Biochemist: The target is the TRUD domain of tRNA pseudouridine synthase D from Xanthomonas oryzae pv. oryzae.

Target sequence: GIPNWFGEQRFGRDGGNVAAALVMFGYVQAADGTLAPAPTSRRRLRNDQRSMLLSAARSALFNRVLTARVEQDSWDSALEGEAWMLDGSRSVFGPEPWSDALAERLACFDIHPSGPLWGAGALRSTDQAAAVEQGALSDPQSEALRQGLEAAGLKQERRALRL

Starting minibinder sequence: DNELKAEVFDVFMDIFIDGLSDDQFKKKMKKTVKKKNFSAEIEIKDGNIKVTVTDNKSGRKFVLTRIVKGDNVSFEYKEV

Co-folded model of the target and the binder:
Amino acid sequence: GIPNWFGEQRFGRDGGNVAAALVMFGYVQAADGTLAPAPTSRRRLRNDQRSMLLSAARSALFNRVLTARVEQDSWDSALEGEAWMLDGSRSVFGPEPWSDALAERLACFDIHPSGPLWGAGALRSTDQAAAVEQGALSDPQSEALRQGLEAAGLKQERRALRL
Amino acid sequence: DNELKAEVFDVFMDIFIDGLSDDQFKKKMKKTVKKKNFSAEIEIKDGNIKVTVTDNKSGRKFVLTRIVKGDNVSFEYKEV
């Protein structure tokens, strides 16, 4: 199996679509990492441009969670509180207690660990899995992106961490 | 001038939103500031962009810099 990254094409030239999404949500990031209000823009985004920026923000946050799981060597294994995704599906179940049955399903690629596609609502994951997700998205830019996605009316969804 | 600063910033965003080339960016930036009797000096190096905007009447300047580090894009603003 391999980590289920969103590829560079999702983020545009030099990764600029995430910065543009942040601006759409009202912020710019300075070189020192701090956020400032974006200048008031007179530009009106077309619906397809807005959708592209929302998608880039959502994808970036998922990749940050996947990065944290890869760095911990846990992207393809169970953490306590895992929200499980069925292979080839968007169906999610759990969390549930770890068992030999879940271990077998994970090993045979019947189920995968998941990460958030950010939006309004509670995280499905709990415990260790939720802690990793929350920690990976705790920086000021991630917080601003999360709030913007929620305000845009997107709902919490999941994406498999493993292909 | 807050209106001019916002227009300059919008041209930076056009790189991402409209997919401007470096030459298209320079042309649009210079046209944008010229309408208000300002001039722009533009330096592009290794994906970083520095725009110095000068009020032709007073000589007062501001500088807007876009910095790219890996996948991170940030901006710096400075009045001179």
């Amino acid at each position: 199996g391999i980590p289920n990254w969103f590829g560079e094409q999702r983020f545009g030239r030099d990764g600029g679509n995430v910065a543009a999404a942040l601006v759409m949500f009202g912020y710019v990031q300075a070189a020192d990492g701090t956020l400032a209000p974006a200048p008031t823009s007179r530009r009106r985004l077309r619906n397809d441009q807005r959708s592209m920026l929302l998608s880039a923000a959502r994808s970036a946050l998922f990749n940050r969670v996947l990065t944290a799981r890869v760095e911990q060597d846990s992207w393809d294994s169970a953490l306590e509180g895992e929200a499980w995704m069925l292979d080839g599906s968007r169906s999610v179940f759990g969390p549930e207690p770890w068992s030999d049955a879940l271990a077998e399903r994970l090993a045979c690629f019947d189920i995968h660990p998941s990460g958030p596609l950010w939006g309004a609502g509670a995280l499905r994951s709990t415990d260790q899995a939720a802690a990793v997700e929350q920690g990976a998205l705790s920086d000021p830019q991630s917080e601003a992106l999360r709030q913007g996605l929620e305000a845009a009316g997107l709902k919490q969804e999941r994406r498999a961490l493993r292909l | 001038d807050n209106e001019l600063k916002a227009e300059v910033f919008d041209v930076f965003m056009d790189i991402f939103i409209d997919g401007l080339s470096d030459d298209q960016f320079k042309k649009k930036m210079k046209k944008t500031v010229k309408k208000k009797n300002f001039s722009a000096e533009i330096e592009i190096k290794d994906g970083n962009i520095k725009v110095t905007v000068t009020d032709n009447k007073s000589g007062r300047k501001f500088v807007l810099t876009r910095i790219v580090k890996g996948d991170n894009v940030s901006f710096e603003y400075k009045e001179v």

Structural biologist: All the structures are computed, and the changes in binding are estimates that no experiment has tested.

Biochemist: The first mutant carries K5Y and D18E in binder helix 1. K5 has no steady target contact, and D18 only grazes target Q49. Does the pair reduce predicted affinity?

Structural biologist: No, it is predicted to raise it. Y5 rests against target P39, and E18 hydrogen-bonds to target Q49. Aromatic rings suit proline, and glutamate reaches farther than aspartate, so either could help. This mutant becomes the incumbent, the design to build on and compare against.

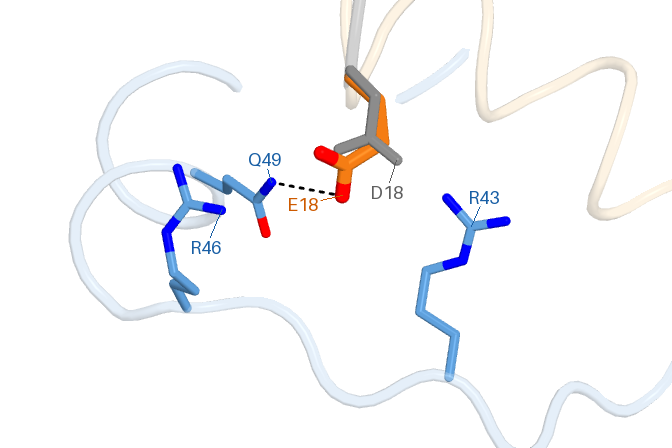
D18E near target R43, R46 and Q49, with the old side chain gray, the new one orange and target residues blue. In every panel, a dashed line is a polar contact in that particular model; the text follows the consensus of the predictions, so the two can differ.

Biochemist: Binder D22, in helix 2, forms a salt bridge with target R13, while N72, in strand 4, brushes target Q29 and Q141. Does binding rise after D22Q and N72T?

Structural biologist: No, predicted binding falls sharply, and the incumbent stays. The mutant cannot be placed reliably on the target. Losing the charge opposite R13 is a plausible cause, though N72T may contribute.

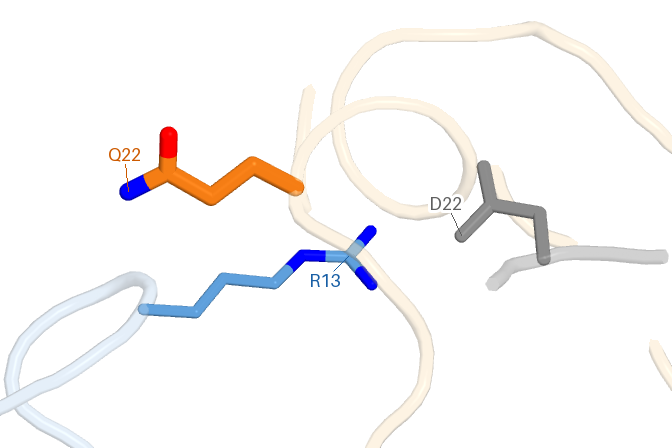
D22Q beside target R13, with the mutant laid onto the earlier design's pose.

Biochemist: How do Y5F and V68K change binding? Binder Y5 lies against target P39, and V68, in strand 3, against target D14.

Structural biologist: They erode it in the model, so neither is kept. K68 gains a salt bridge and a hydrogen bond with target D14, but F5 lets go of the proline. Elsewhere, the binder's strand 4 gains packing while its helix 1 loses contacts with target A20 and R43, perhaps outweighing the gains.

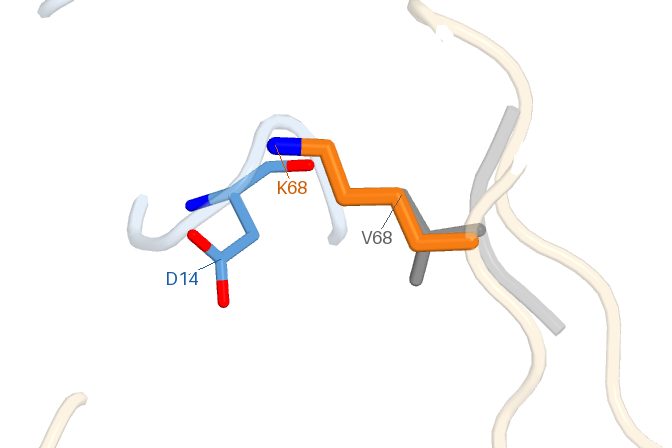
V68K beside target D14.

Biochemist: In helix 1, Y5 touches target P39, and D10 hydrogen-bonds to target S41 and, through a backbone contact, R43. Do Y5I and D10E reduce affinity?

Structural biologist: Yes, predicted affinity drops, and the incumbent stands. I5 still touches the proline, and E10 meets target T40 and pairs with R42. However, D10's hydrogen bonds disappear, and binder F16 and I17 lose some packing. The longer acid may seat the helix less well.

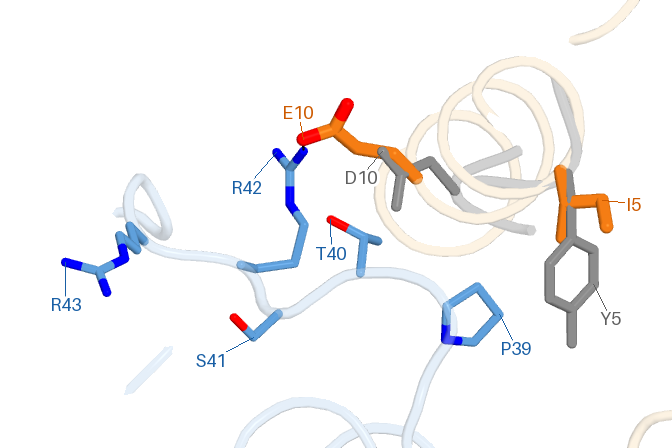
D10E and Y5I along target P39 through R43.

Biochemist: Binder I17, in helix 1, nestles against target R43, L45 and Q49. F75, in strand 4, shares a backbone hydrogen bond with target Q29. Does binding rise with I17Y and F75M?

Structural biologist: No, it is predicted to fall steeply, and both are dropped. No dependable bound arrangement emerges. Tyrosine may be too bulky for that site, but its effect cannot be separated from losing the binder's F75 ring.

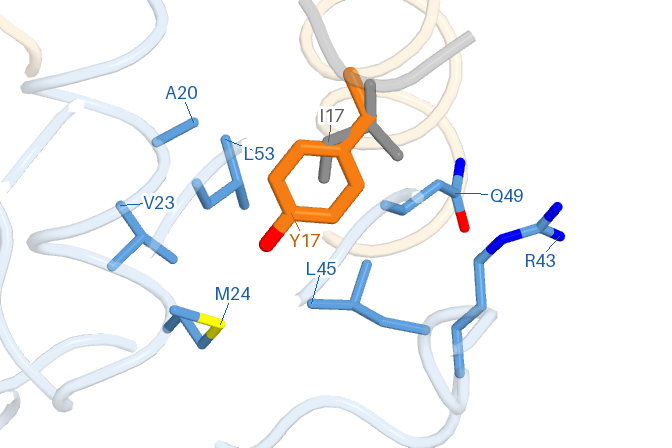
I17Y among target residues including R43, L45, Q49 and L53.

Biochemist: What do F16L and S21G do to binding? F16, in helix 1, covers target G16 and A20, and the binder's loop residue S21 skims target R13.

Structural biologist: They greatly erode predicted binding, leaving no trustworthy pose, so the incumbent remains. Leucine might fit these small residues poorly, or glycine might make the loop too flexible.

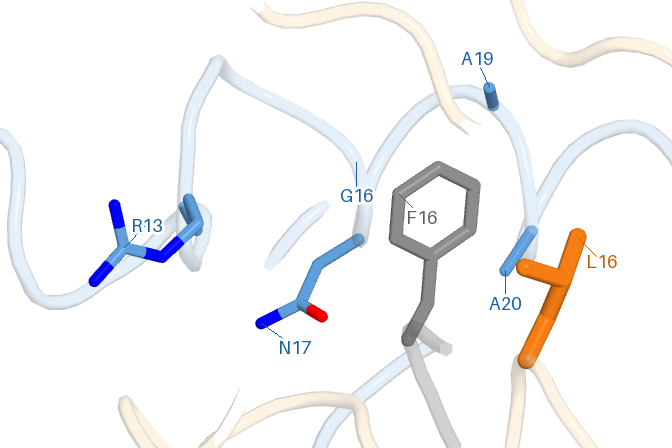
F16L near target R13, G16, N17, A19 and A20.

Biochemist: Binder F9, in helix 1, sits against target V23, V28 and P39, while D71, in a loop, scarcely reaches target R64. Do F9Y and D71N lower affinity?

Structural biologist: Yes, computed affinity is lower, and the mutant is set aside. Y9 keeps target V28 and P39 but loses V23, and N71 grazes target G15. The added hydroxyl may be unwelcome in this nonpolar patch.

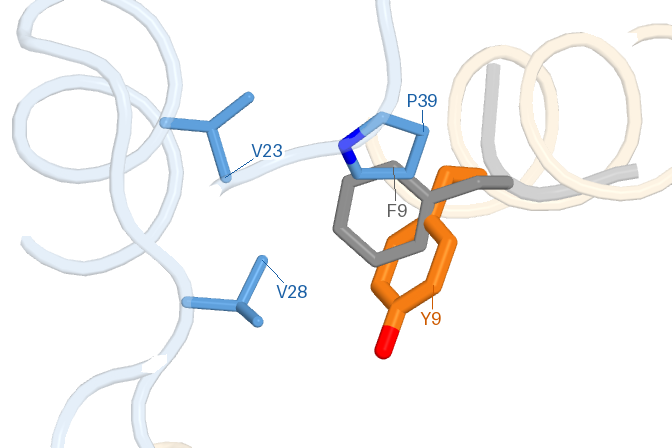
F9Y with target V23, V28 and P39.

Biochemist: Next are D10W and I15D in helix 1. D10 hydrogen-bonds with target S41 and R43, and I15 brushes target R13. Does binding go up?

Structural biologist: No, it goes far down in the prediction, so neither is retained. With no reliable pose, I can only infer that tryptophan disrupts a compact polar contact, or that aspartate at 15 destabilizes the helix.

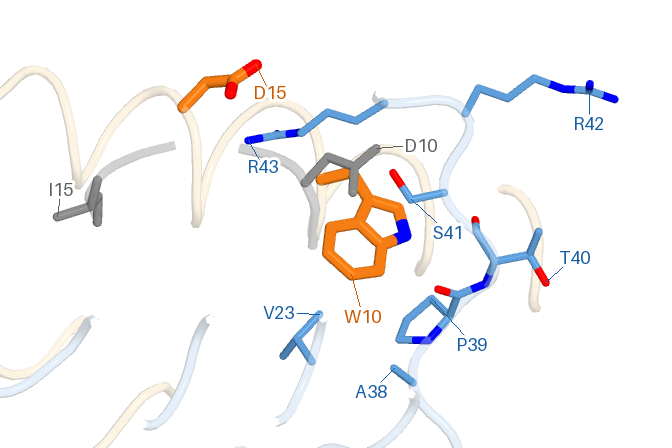
D10W and I15D laid onto the earlier design's pose, with target residues including S41, R42 and R43.

Biochemist: How does F16I, together with D71N, alter binding? Binder F16 contacts target G16 and A20, and D71 lightly touches target R64.

Structural biologist: It boosts predicted binding greatly, giving a new incumbent. I16 keeps both contacts and adds target N17, while N71 skims target D14 and G15. Binder E3 also gains a salt bridge to target R42, and E76 a hydrogen bond to the backbone of target A31. Isoleucine branches nearer the backbone than leucine or phenylalanine and may fit better here, although neither substitution is tested alone.

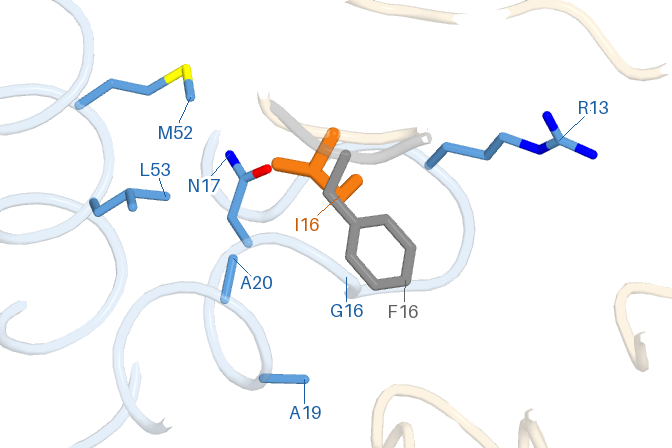
F16I among target residues including G16, N17 and A20.

Biochemist: Binder E18 now only grazes target Q49, and R66, in strand 3, forms a salt bridge with target D14. Do E18D and R66M reduce affinity?

Structural biologist: Yes, the expected loss is large, and the incumbent holds. The mutant has no convincing placement. Since the starting design docks with aspartate at 18, I suspect mainly the loss of arginine's positive charge.

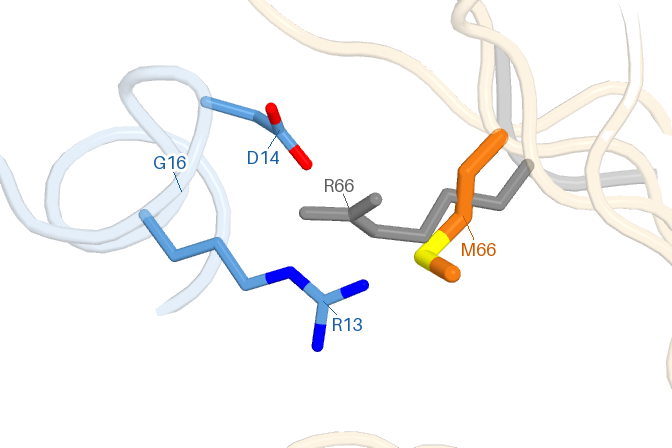
R66M laid onto the earlier design's pose, near target R13, D14 and G16.

Biochemist: The binder's loop residue L20 brushes target R13, and F75 touches target V28 while bonding to the Q29 backbone. Does binding rise after L20S and F75I?

Structural biologist: No, modeled binding falls a long way, and both are discarded. I75 keeps those contacts, and S20 grazes target R13 and D14, but the binder shifts. Strand 4 gains contacts while helix 1 loses some with target G16, P39 and R43. Either original side chain may help position the helix.

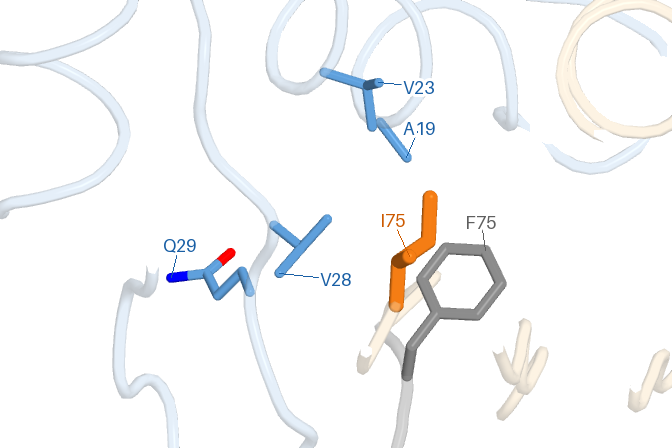
F75I beside target A19, V23, V28 and Q29.

Biochemist: What is the effect of M13F and N71S? M13, in helix 1, lies against target A20 and V23, and N71 just reaches target D14 and G15.

Structural biologist: They weaken predicted binding, so the incumbent stays. S71 keeps the same faint contacts, and F13 adds target R43, L45 and L53. Yet the hydrogen bonds from binder D10 to target R43 and binder E76 to target A31 vanish. The rigid ring may gain its contacts at the expense of the overall fit.

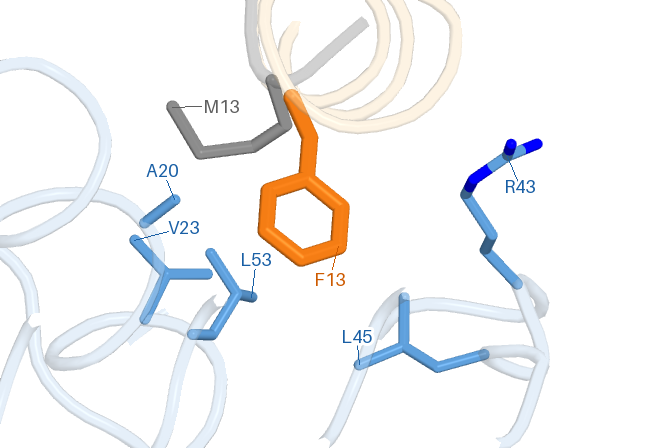
M13F among target A20, V23, R43, L45 and L53.

Biochemist: The binder's own D14, in helix 1, forms a salt bridge with target R43, and L20 skims target R13. Do D14A and L20W cost affinity?

Structural biologist: Yes, a great deal by prediction, and neither is kept. No pose is dependable. Alanine cannot make the salt bridge, which may explain the loss, though tryptophan could also disturb the loop.

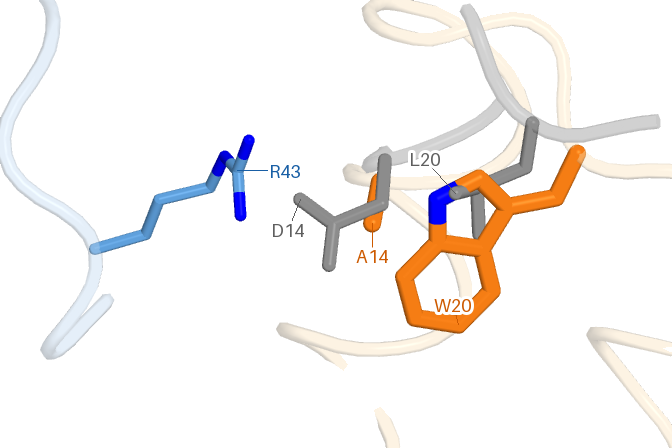
Binder substitutions D14A and L20W, with target R43.

Biochemist: Binder I16 touches target G16, N17 and A20, and E76, in strand 4, lies against target A31 and hydrogen-bonds to its backbone. Does binding improve with I16F and E76K?

Structural biologist: No, it is predicted to fall, and the incumbent remains. F16 loses target N17, and K76 hardly reaches target A31. That fits a preference for isoleucine at 16, but the lost hydrogen bond could matter too.

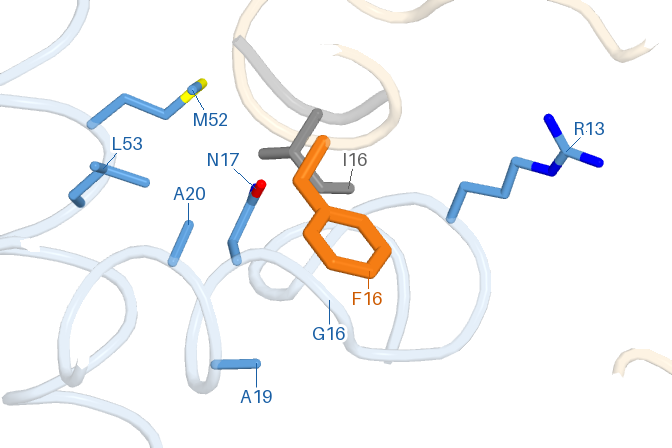
I16F near target residues including G16, N17 and A20.

Biochemist: How do D14F and V68E affect binding? Binder D14 pairs with target R43, and binder V68 rests on target D14.

Structural biologist: They severely erode computed binding and are dropped. There is no reliable complex to inspect, but phenylalanine removes the charge facing target R43, and glutamate probably puts one acid against another.

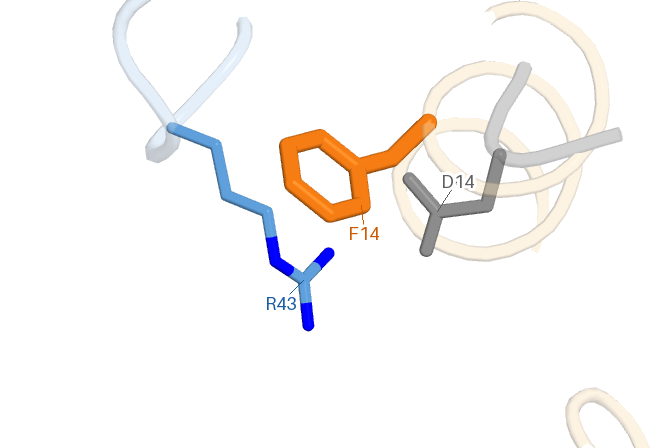
Binder substitution D14F beside target R43.

Biochemist: Binder K36, in a loop, and K61, in strand 3, make no lasting contact with the target. Do K36P and K61Q reduce affinity?

Structural biologist: No, they raise predicted affinity, and this mutant becomes the incumbent. Neither new residue steadily touches the target, so the contacts don't explain it. Proline might stiffen the loop, but that is conjecture.

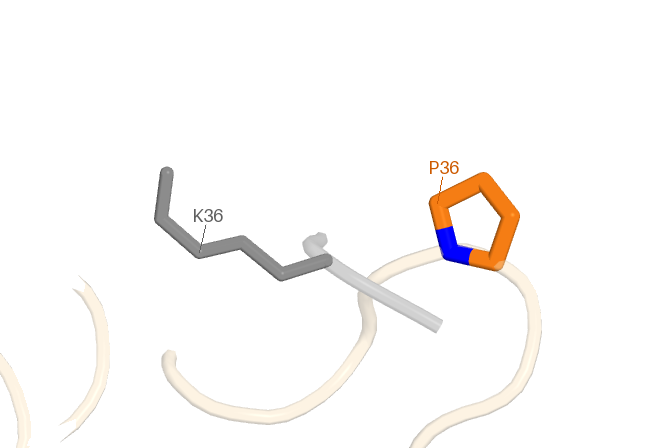
K36P, with the old binder laid onto the new pose and no target residue close enough to draw.

Biochemist: In helix 1, I15 grazes target R13, while I17 touches target L45 and Q49 and has a backbone hydrogen bond with the latter. Does binding rise after I15Y and I17F?

Structural biologist: No, it falls in the model, so neither is adopted. Y15 gains packing and a backbone hydrogen bond with target R13, but binder D22 loses its salt bridge there. F17 trades target Q49 for L53, and binder D10 loses its bond to target R43. The rings seem to displace more useful interactions.

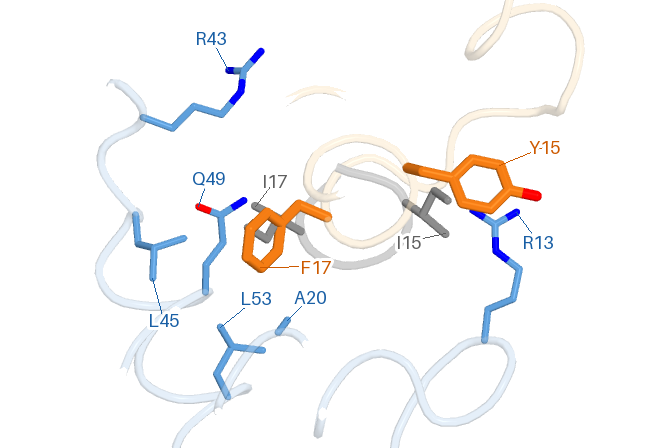
I17F and I15Y with target residues including R13, L45, Q49 and L53.

Biochemist: Which design comes out best overall?

Structural biologist: The incumbent carrying K5Y, F16I, D18E, K36P, K61Q and D71N. It is predicted to bind far better than the start, with a confidently modeled interface.

Its sequence: DNELYAEVFDVFMDIIIEGLSDDQFKKKMKKTVKKPNFSAEIEIKDGNIKVTVTDNKSGRQFVLTRIVKGNNVSFEYKEV

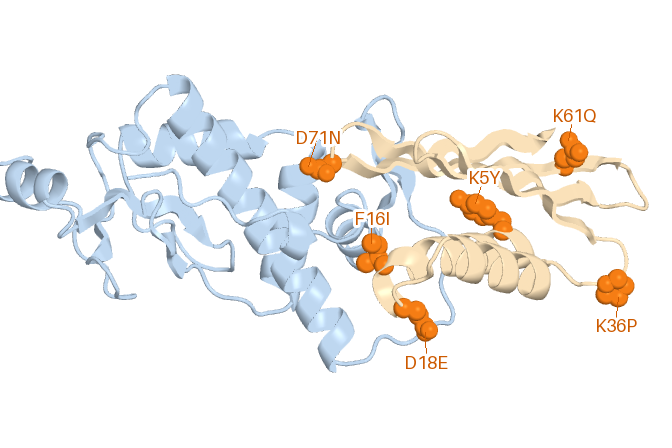
The whole final complex, with the target pale blue, the binder pale orange and side chains that differ from the start as orange spheres.

Biochemist: What does this target want from a binder?

Structural biologist: The predictions favor a closely fitted, largely nonpolar face on helix 1. Binder Y5 and F9 meet target P39, F9 and M13 cover target V23, I16 fits against target G16, N17 and A20, and I17 meets target L45 and Q49.

Around that face they favor acids: binder E3, D14 and D22 pair with target R42, R43 and R13 respectively, and the short D10 hydrogen-bonds with target S41 and R43. From the sheet, binder R66 supplies a positive charge for target D14, binder V68 and V73 add small nonpolar contacts, and binder residues 74 to 76 run along target V28 to A31, with a backbone bond to Q29.

They disfavor mutants that remove the charges at binder positions 14, 22 or 66, enlarge 10, put rings at 13 or 17, or replace F9 or F75. Because the substitutions come in pairs, each of these preferences is an inference. Above all, the predictions favor keeping the helix's polar contacts over adding bulk that displaces them.